# Designing an antibody Fv against a pyruvate kinase C-terminal domain-containing protein

The target was a pyruvate kinase C-terminal domain-containing protein from the Asgard group.

Target sequence: MSDVVETIVYFQKPGKENTEKTLKLAYEYAEEYNIPKIVIASTKGYTAAKALDIFTDLSKLIIVTHSTGFRKPGFQEMDQELLELLKKKEIDVLTTTHAFAGIDRAVRKKHGTWLFAELVAEVYRTFGQGTKVCAEIVVMAADAGLIPINQDVLAVAGTGRGADTIWQIAPANSHRFLELKLKKCLCKPL

Starting binder, with heavy chain (HC) and light chain (LC) each numbered sequentially: VH: QVQLQQSGAELVRPGTSVKMSCKAAGYDFKFAEMGWIKQRPGHGLEWIGDIIARYSLRNYNEKFKVKATLTADTSSVTAYMQLSSLTSEDSAIYYCTRDGNYPSDYWGQGTLVTVSA VL: DIVMTQSPSSLAMSVGQKVTLSCKSSQSLRDFWSDPNYLAWYQQKPGQSPKMLVYFASYRHSGVPDRFIGSGSGTDFTLTISSVQAEDLADYFCQQDASSPETFGAGTKLELK

All structures and changes in binding described here were computed, not measured.

## 1. LC Asp35→Ile

Following LC Asp35→Ile in CDR-L1, the binder was predicted to bind more tightly than its parent, the starting design. Asp35 had formed a salt bridge with target Arg125, whereas isoleucine packed against Gln129, one helical turn along.

The effects spread further. LC Tyr38 gained packing on target Arg161 and a hydrogen bond to the Thr159 backbone, and LC Asp97 bonded to the Arg161 backbone. Contacts with target Lys109 and Arg71 were lost, as was some packing on Glu122. The benefit may therefore have come from the light chain resettling as much as from isoleucine itself. This mutant became the parent.

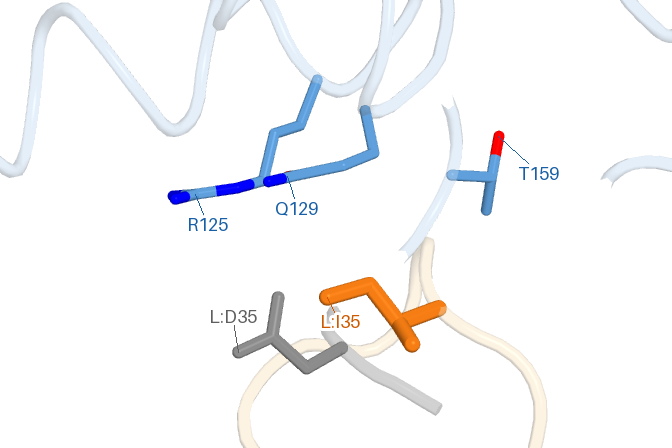
LC Asp35→Ile near target Arg125, Gln129 and Thr159, with the old side chain gray, the new one orange and target residues blue. Dashes in these pictures mark polar contacts in a single prediction; a bond that most other predictions lack is treated as absent in the text.

## 2. HC Phe31→Tyr, HC Arg58→Lys and LC Asp97→Ser

Together, HC Phe31→Tyr, HC Arg58→Lys and LC Asp97→Ser amounted to a predicted upgrade in binding. In CDR-H1, Phe31 had packed on target Ala49, Lys50 and Asp53. Tyrosine, a similar ring with a hydroxyl, kept the latter two contacts and added a hydrogen bond to Asp53.

In CDR-H2, Arg58 had only grazed target Asp79, but lysine made a backbone hydrogen bond there and a salt bridge with Glu81. In CDR-L3, Ser97 kept the backbone hydrogen bond with target Arg161 and gave up the salt bridge. No replacement could be credited alone, and all three were carried forward.

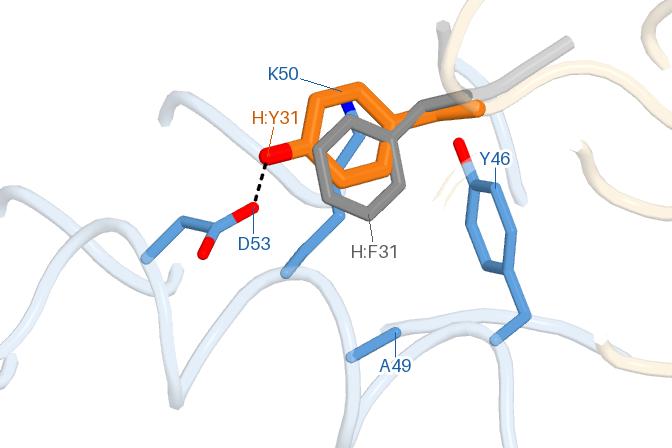
HC Phe31→Tyr beside target Tyr46, Ala49, Lys50 and Asp53.

## 3. HC Arg54→Tyr and LC Pro36→Tyr

With HC Arg54→Tyr and LC Pro36→Tyr, the predicted interface was far worse than the parent's. Arg54, in CDR-H2, had packed against target Asp53 and formed a salt bridge with it, while Pro36, in CDR-L1, had scarcely reached target Thr159. The mutant could not be placed reliably on the target. Losing the charge pair or replacing a loop-stiffening proline with a bulky ring could each have been responsible. The parent was kept.

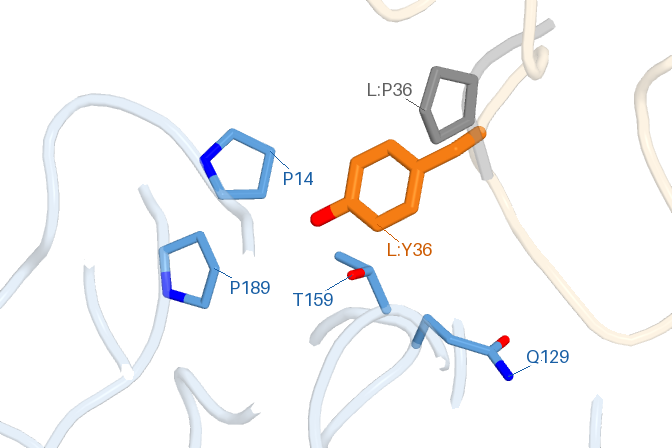
LC Pro36→Tyr with target Pro14, Gln129, Thr159 and Pro189.

## 4. HC Tyr31→Ile and HC Ile52→Met

With HC Tyr31→Ile and HC Ile52→Met, predicted binding went down sharply. Tyr31 had lain against target Lys50 and hydrogen-bonded to Asp53, and Ile52, in CDR-H2, had packed on target Tyr46. No dependable model of the complex emerged. Isoleucine at 31 offered neither a flat ring nor a hydroxyl, but this mutant alone could not separate the two replacements. Neither was retained.

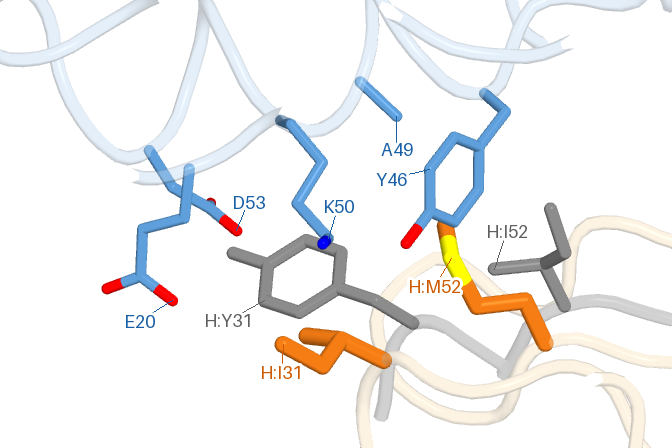
HC Tyr31→Ile and HC Ile52→Met with target Glu20, Tyr46, Ala49, Lys50 and Asp53.

## 5. HC Asn101→Glu

After HC Asn101→Glu in CDR-H3, the binder was expected to bind much less tightly. Asparagine had hydrogen-bonded to the backbone of target Lys16 and packed on Glu17. Glutamate bonded to the backbone of both and packed on Gly15 and Lys16, but it brought a negative charge close to Glu17. That repulsion probably outweighed the added contacts, which included new salt bridges elsewhere with target Arg161 and Arg71. Asn101 stayed.

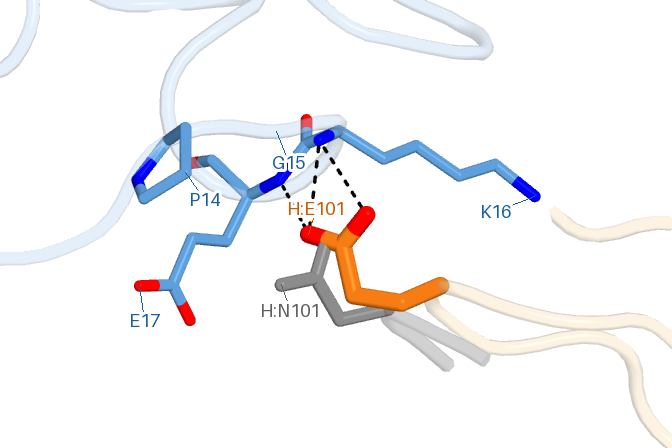
HC Asn101→Glu beside target Pro14, Gly15, Lys16 and Glu17.

## 6. HC Arg54→Met

HC Arg54→Met was a major downgrade to predicted binding. Methionine is long and flexible like arginine, but cannot form its salt bridge with target Asp53, and the mutant found no convincing position on the target. This lone replacement isolated position 54. Together with the tyrosine in mutant 3, it suggested that the positive charge mattered more than bulk. Arg54 was kept.

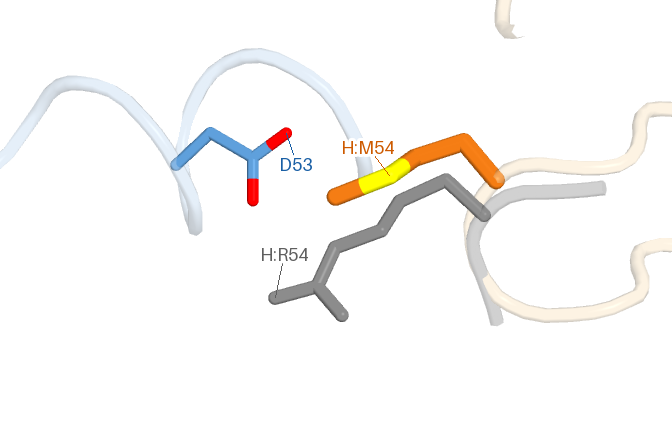
HC Arg54→Met next to target Asp53.

## 7. HC Asp99→Glu and LC Ala98→Trp

For HC Asp99→Glu with LC Ala98→Trp, the modelled interface was worse than the parent's. Both original residues, in CDR-H3 and CDR-L3 respectively, had made only marginal contact. The longer Glu99 formed salt bridges with target Lys16 and Arg161, and Trp98 packed on target Arg71 and made a backbone hydrogen bond with it.

Elsewhere, HC Lys58 lost its salt bridge with target Glu81, and LC Asp31 gained one with Arg108 while approaching the like-charged Glu118. These mixed changes did not clearly explain the decline. The parent was unchanged.

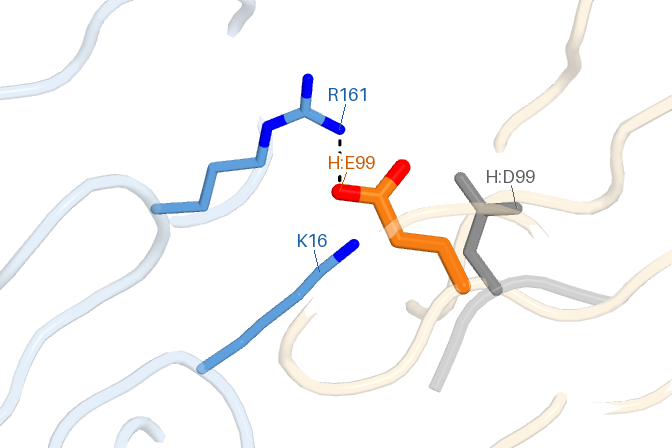
HC Asp99→Glu with target Lys16 and Arg161.

## 8. HC Ser56→Asp and HC Pro103→Arg

With HC Ser56→Asp and HC Pro103→Arg, computed binding fell steeply. Ser56, in CDR-H2, had brushed target Asp79 and Glu81, and Pro103, in CDR-H3, had brushed target Arg161. The mutant gave no trustworthy bound structure. Each replacement would have put a charge near its own kind, so repulsion was a plausible cause, as was a change in loop shape without the proline. Both were discarded.

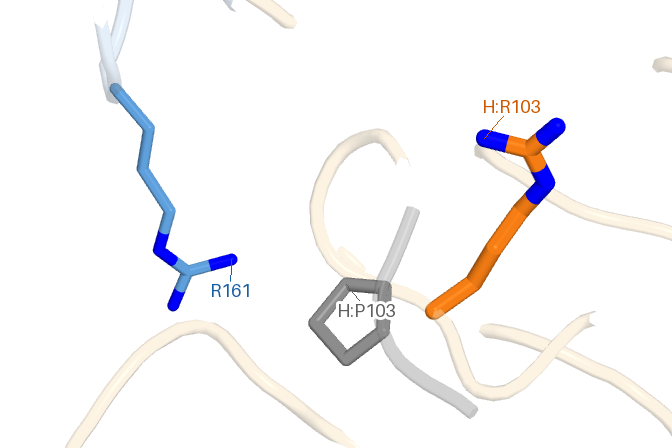
HC Pro103→Arg near target Arg161, with the mutant laid onto the parent's pose.

## 9. HC Lys30→Arg and HC Ile52→Met

Following HC Lys30→Arg and HC Ile52→Met, the binder was predicted to hold the target more tightly. Position 30, in CDR-H1, made no consistent contact before or after, and methionine packed on target Tyr46 as isoleucine had. LC Ser34 gained packing on target Gln129 and LC Tyr59 on Lys13, while HC Asp28 and HC Lys58 lost their salt bridges with target Lys50 and Glu81.

The local contacts did not account for the gain. However, Met52 was evidently tolerated here, which pointed to Tyr31→Ile as the likelier problem in mutant 4. This mutant became the parent.

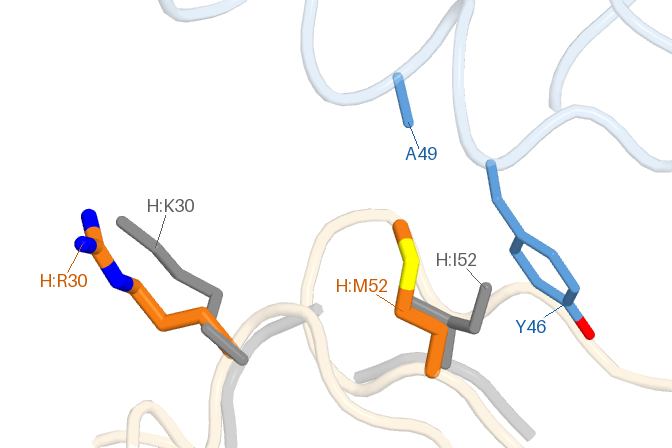
HC Ile52→Met and HC Lys30→Arg with target Tyr46 and Ala49.

## 10. HC Tyr31→Phe, LC Phe32→Gln and LC Ser34→Asp

The combination of HC Tyr31→Phe, LC Phe32→Gln and LC Ser34→Asp was a large predicted downgrade. Phe31 still packed on the target helix but lost the hydrogen bond to Asp53. In CDR-L1, Gln32 lay against target Arg125 as phenylalanine had, though without an aromatic face. Ser34 had packed on Arg125 and Gln129 and hydrogen-bonded to the latter, whereas aspartate only skimmed Gln129 and Thr159. The lost hydrogen bonds may have contributed, but the effects could not be separated. The parent stood.

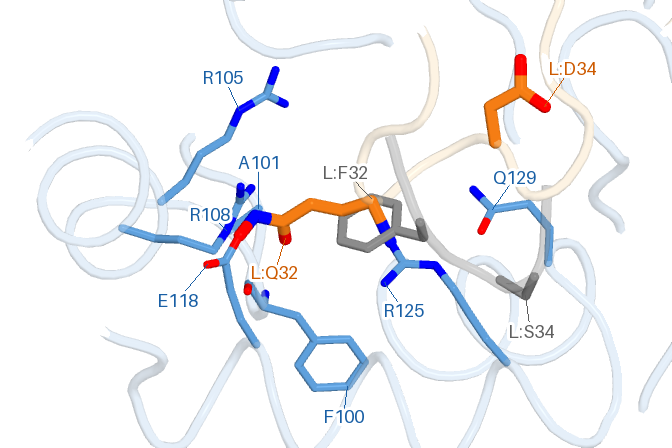
LC Phe32→Gln and LC Ser34→Asp with target Phe100, Ala101, Arg105, Arg108, Glu118, Arg125 and Gln129, the parent being laid onto the mutant's pose.

## 11. HC Tyr55→Phe, LC Ser34→Asp and LC Ser97→Asp

With HC Tyr55→Phe, LC Ser34→Asp and LC Ser97→Asp, the computed interface was much poorer than the parent's. Tyr55, in CDR-H2, had packed on target Ala49, Leu52 and Leu85 and hydrogen-bonded to Asp53. Phenylalanine kept the nonpolar contacts but lost Asp53.

This time Asp34 formed a salt bridge with target Arg125 and bonded to the Gln129 backbone, while Asp97 restored the salt bridge with target Arg161. These did not rescue the mutant. The missing hydroxyl was one suspect, and the cost of stripping water from the new carboxylates was another. None was adopted.

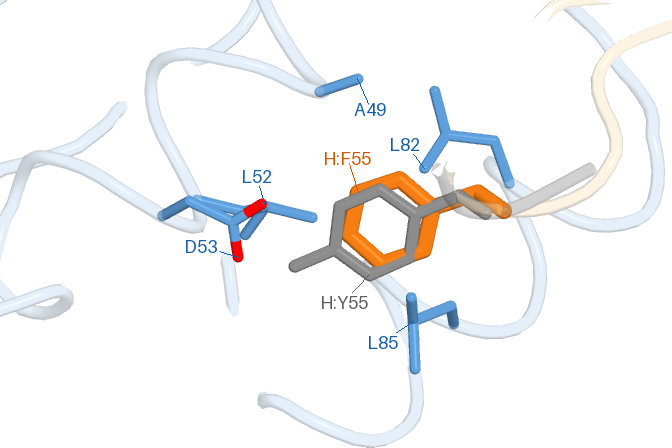
HC Tyr55→Phe among target Ala49, Leu52, Asp53, Leu82 and Leu85.

## 12. LC Arg30→Glu and LC Phe32→Gln

With LC Arg30→Glu and LC Phe32→Gln, predicted binding went down. Position 30 had no lasting target contact in either form, and Gln32 again took over the packing on target Arg125. Nearby, LC Trp33 lost its packing on target Arg125 and Thr126, and LC Ser34 lost its hydrogen bond to Gln129. Either the charge reversal or the missing ring may have shifted CDR-L1 along this helix. The parent was retained.

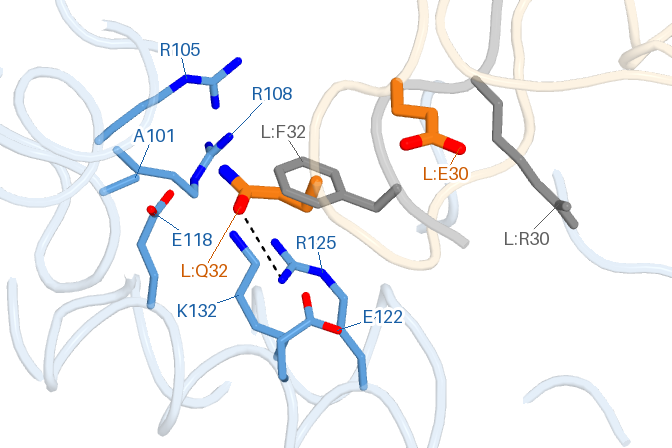
LC Phe32→Gln and LC Arg30→Glu with target Ala101, Arg105, Arg108, Glu118, Glu122, Arg125 and Lys132.

## 13. HC Tyr55→Leu and HC Gly100→Ser

After HC Tyr55→Leu and HC Gly100→Ser, the binder was expected to bind far less tightly. Leucine reached target Ala49 and Leu85 but lost Leu52 and the hydrogen bond to Asp53. Position 100, in CDR-H3, remained in only glancing contact with target Lys16. The shorter, nonpolar residue at 55 seemed the likelier cause, although replacing glycine could also have strained its loop. Neither was kept.

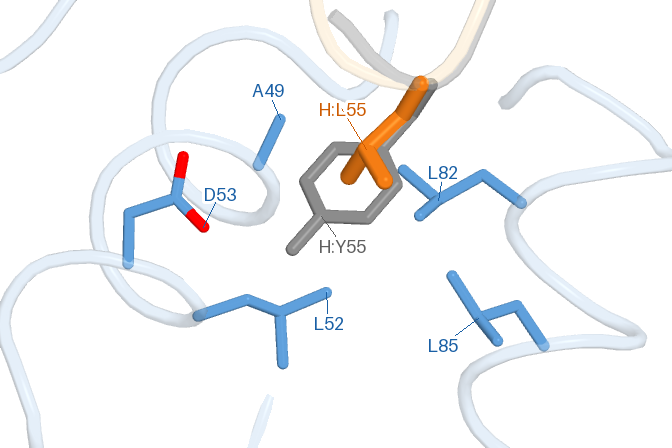
HC Tyr55→Leu among target Ala49, Leu52, Asp53, Leu82 and Leu85.

## 14. HC Asp50→Ser, HC Tyr55→Val and HC Asn59→Leu

HC Asp50→Ser, HC Tyr55→Val and HC Asn59→Leu, all in CDR-H2, made for a severe predicted downgrade. Asp50 had made no stable target contact and Asn59 had just reached target Lys44, leaving Tyr55 as the only substantial contact replaced. The mutant's placement was too uncertain to interpret. Valine was probably too short to span the patch and could not bond to target Asp53, though position 55 was never changed alone. The parent remained.

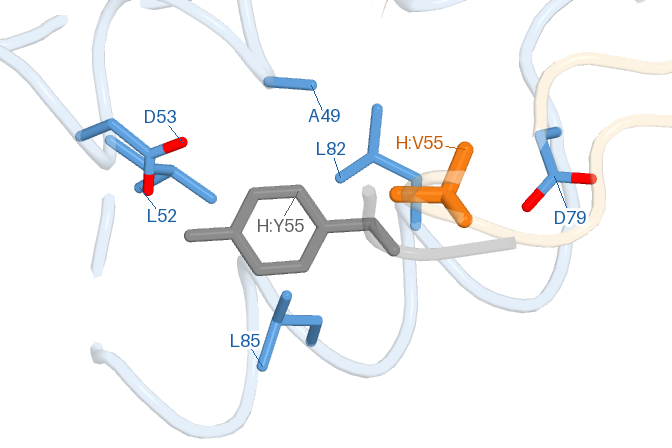
HC Tyr55→Val among target Ala49, Leu52, Asp53, Asp79, Leu82 and Leu85.

## The best design and what the target wants

Mutant 9 was the best design, with a confidently modelled interface and far better predicted binding than the start. It carried HC Arg30, Tyr31, Met52 and Lys58, and LC Ile35 and Ser97.

Final sequence: VH: QVQLQQSGAELVRPGTSVKMSCKAAGYDFRYAEMGWIKQRPGHGLEWIGDIMARYSLKNYNEKFKVKATLTADTSSVTAYMQLSSLTSEDSAIYYCTRDGNYPSDYWGQGTLVTVSA VL: DIVMTQSPSSLAMSVGQKVTLSCKSSQSLRDFWSIPNYLAWYQQKPGQSPKMLVYFASYRHSGVPDRFIGSGSGTDFTLTISSVQAEDLADYFCQQSASSPETFGAGTKLELK

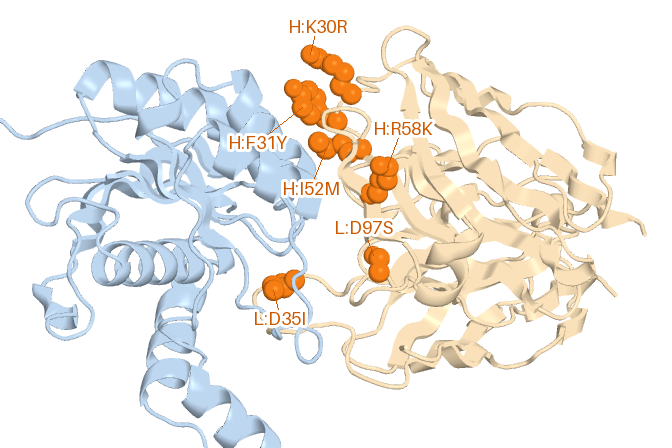
The final complex, with the target pale blue, the binder pale orange and side chains differing from the start as orange spheres.

On the heavy chain, the predictions favored surrounding target Asp53 with a positive charge at HC 54 and tyrosines at HC 31 and 55, whose hydroxyls bonded to it while their rings covered the helical surface. Arg54 had the most direct support. Nonpolar HC Met52 and Leu57 covered target Tyr46 and Leu82. HC Glu33 paired with target Lys16, and HC 101 was better as a neutral hydrogen bonder beside Glu17.

On the light chain, they favored aromatic Phe32 and Trp33, small polar Ser34 and nonpolar Ile35 along the target helix from Glu122 to Gln129. LC Tyr38 and Ser97 met target Arg161, and LC Tyr55 and Tyr59 met Lys13.

The predictions argued against removing the partners of target Asp53, placing like charges together, and putting aspartate at LC 34 or 35, though the evidence at 34 came only from combined replacements. Extra salt bridges were no guarantee of better predicted binding, since several poorer mutants gained them and every improved mutant gave one up.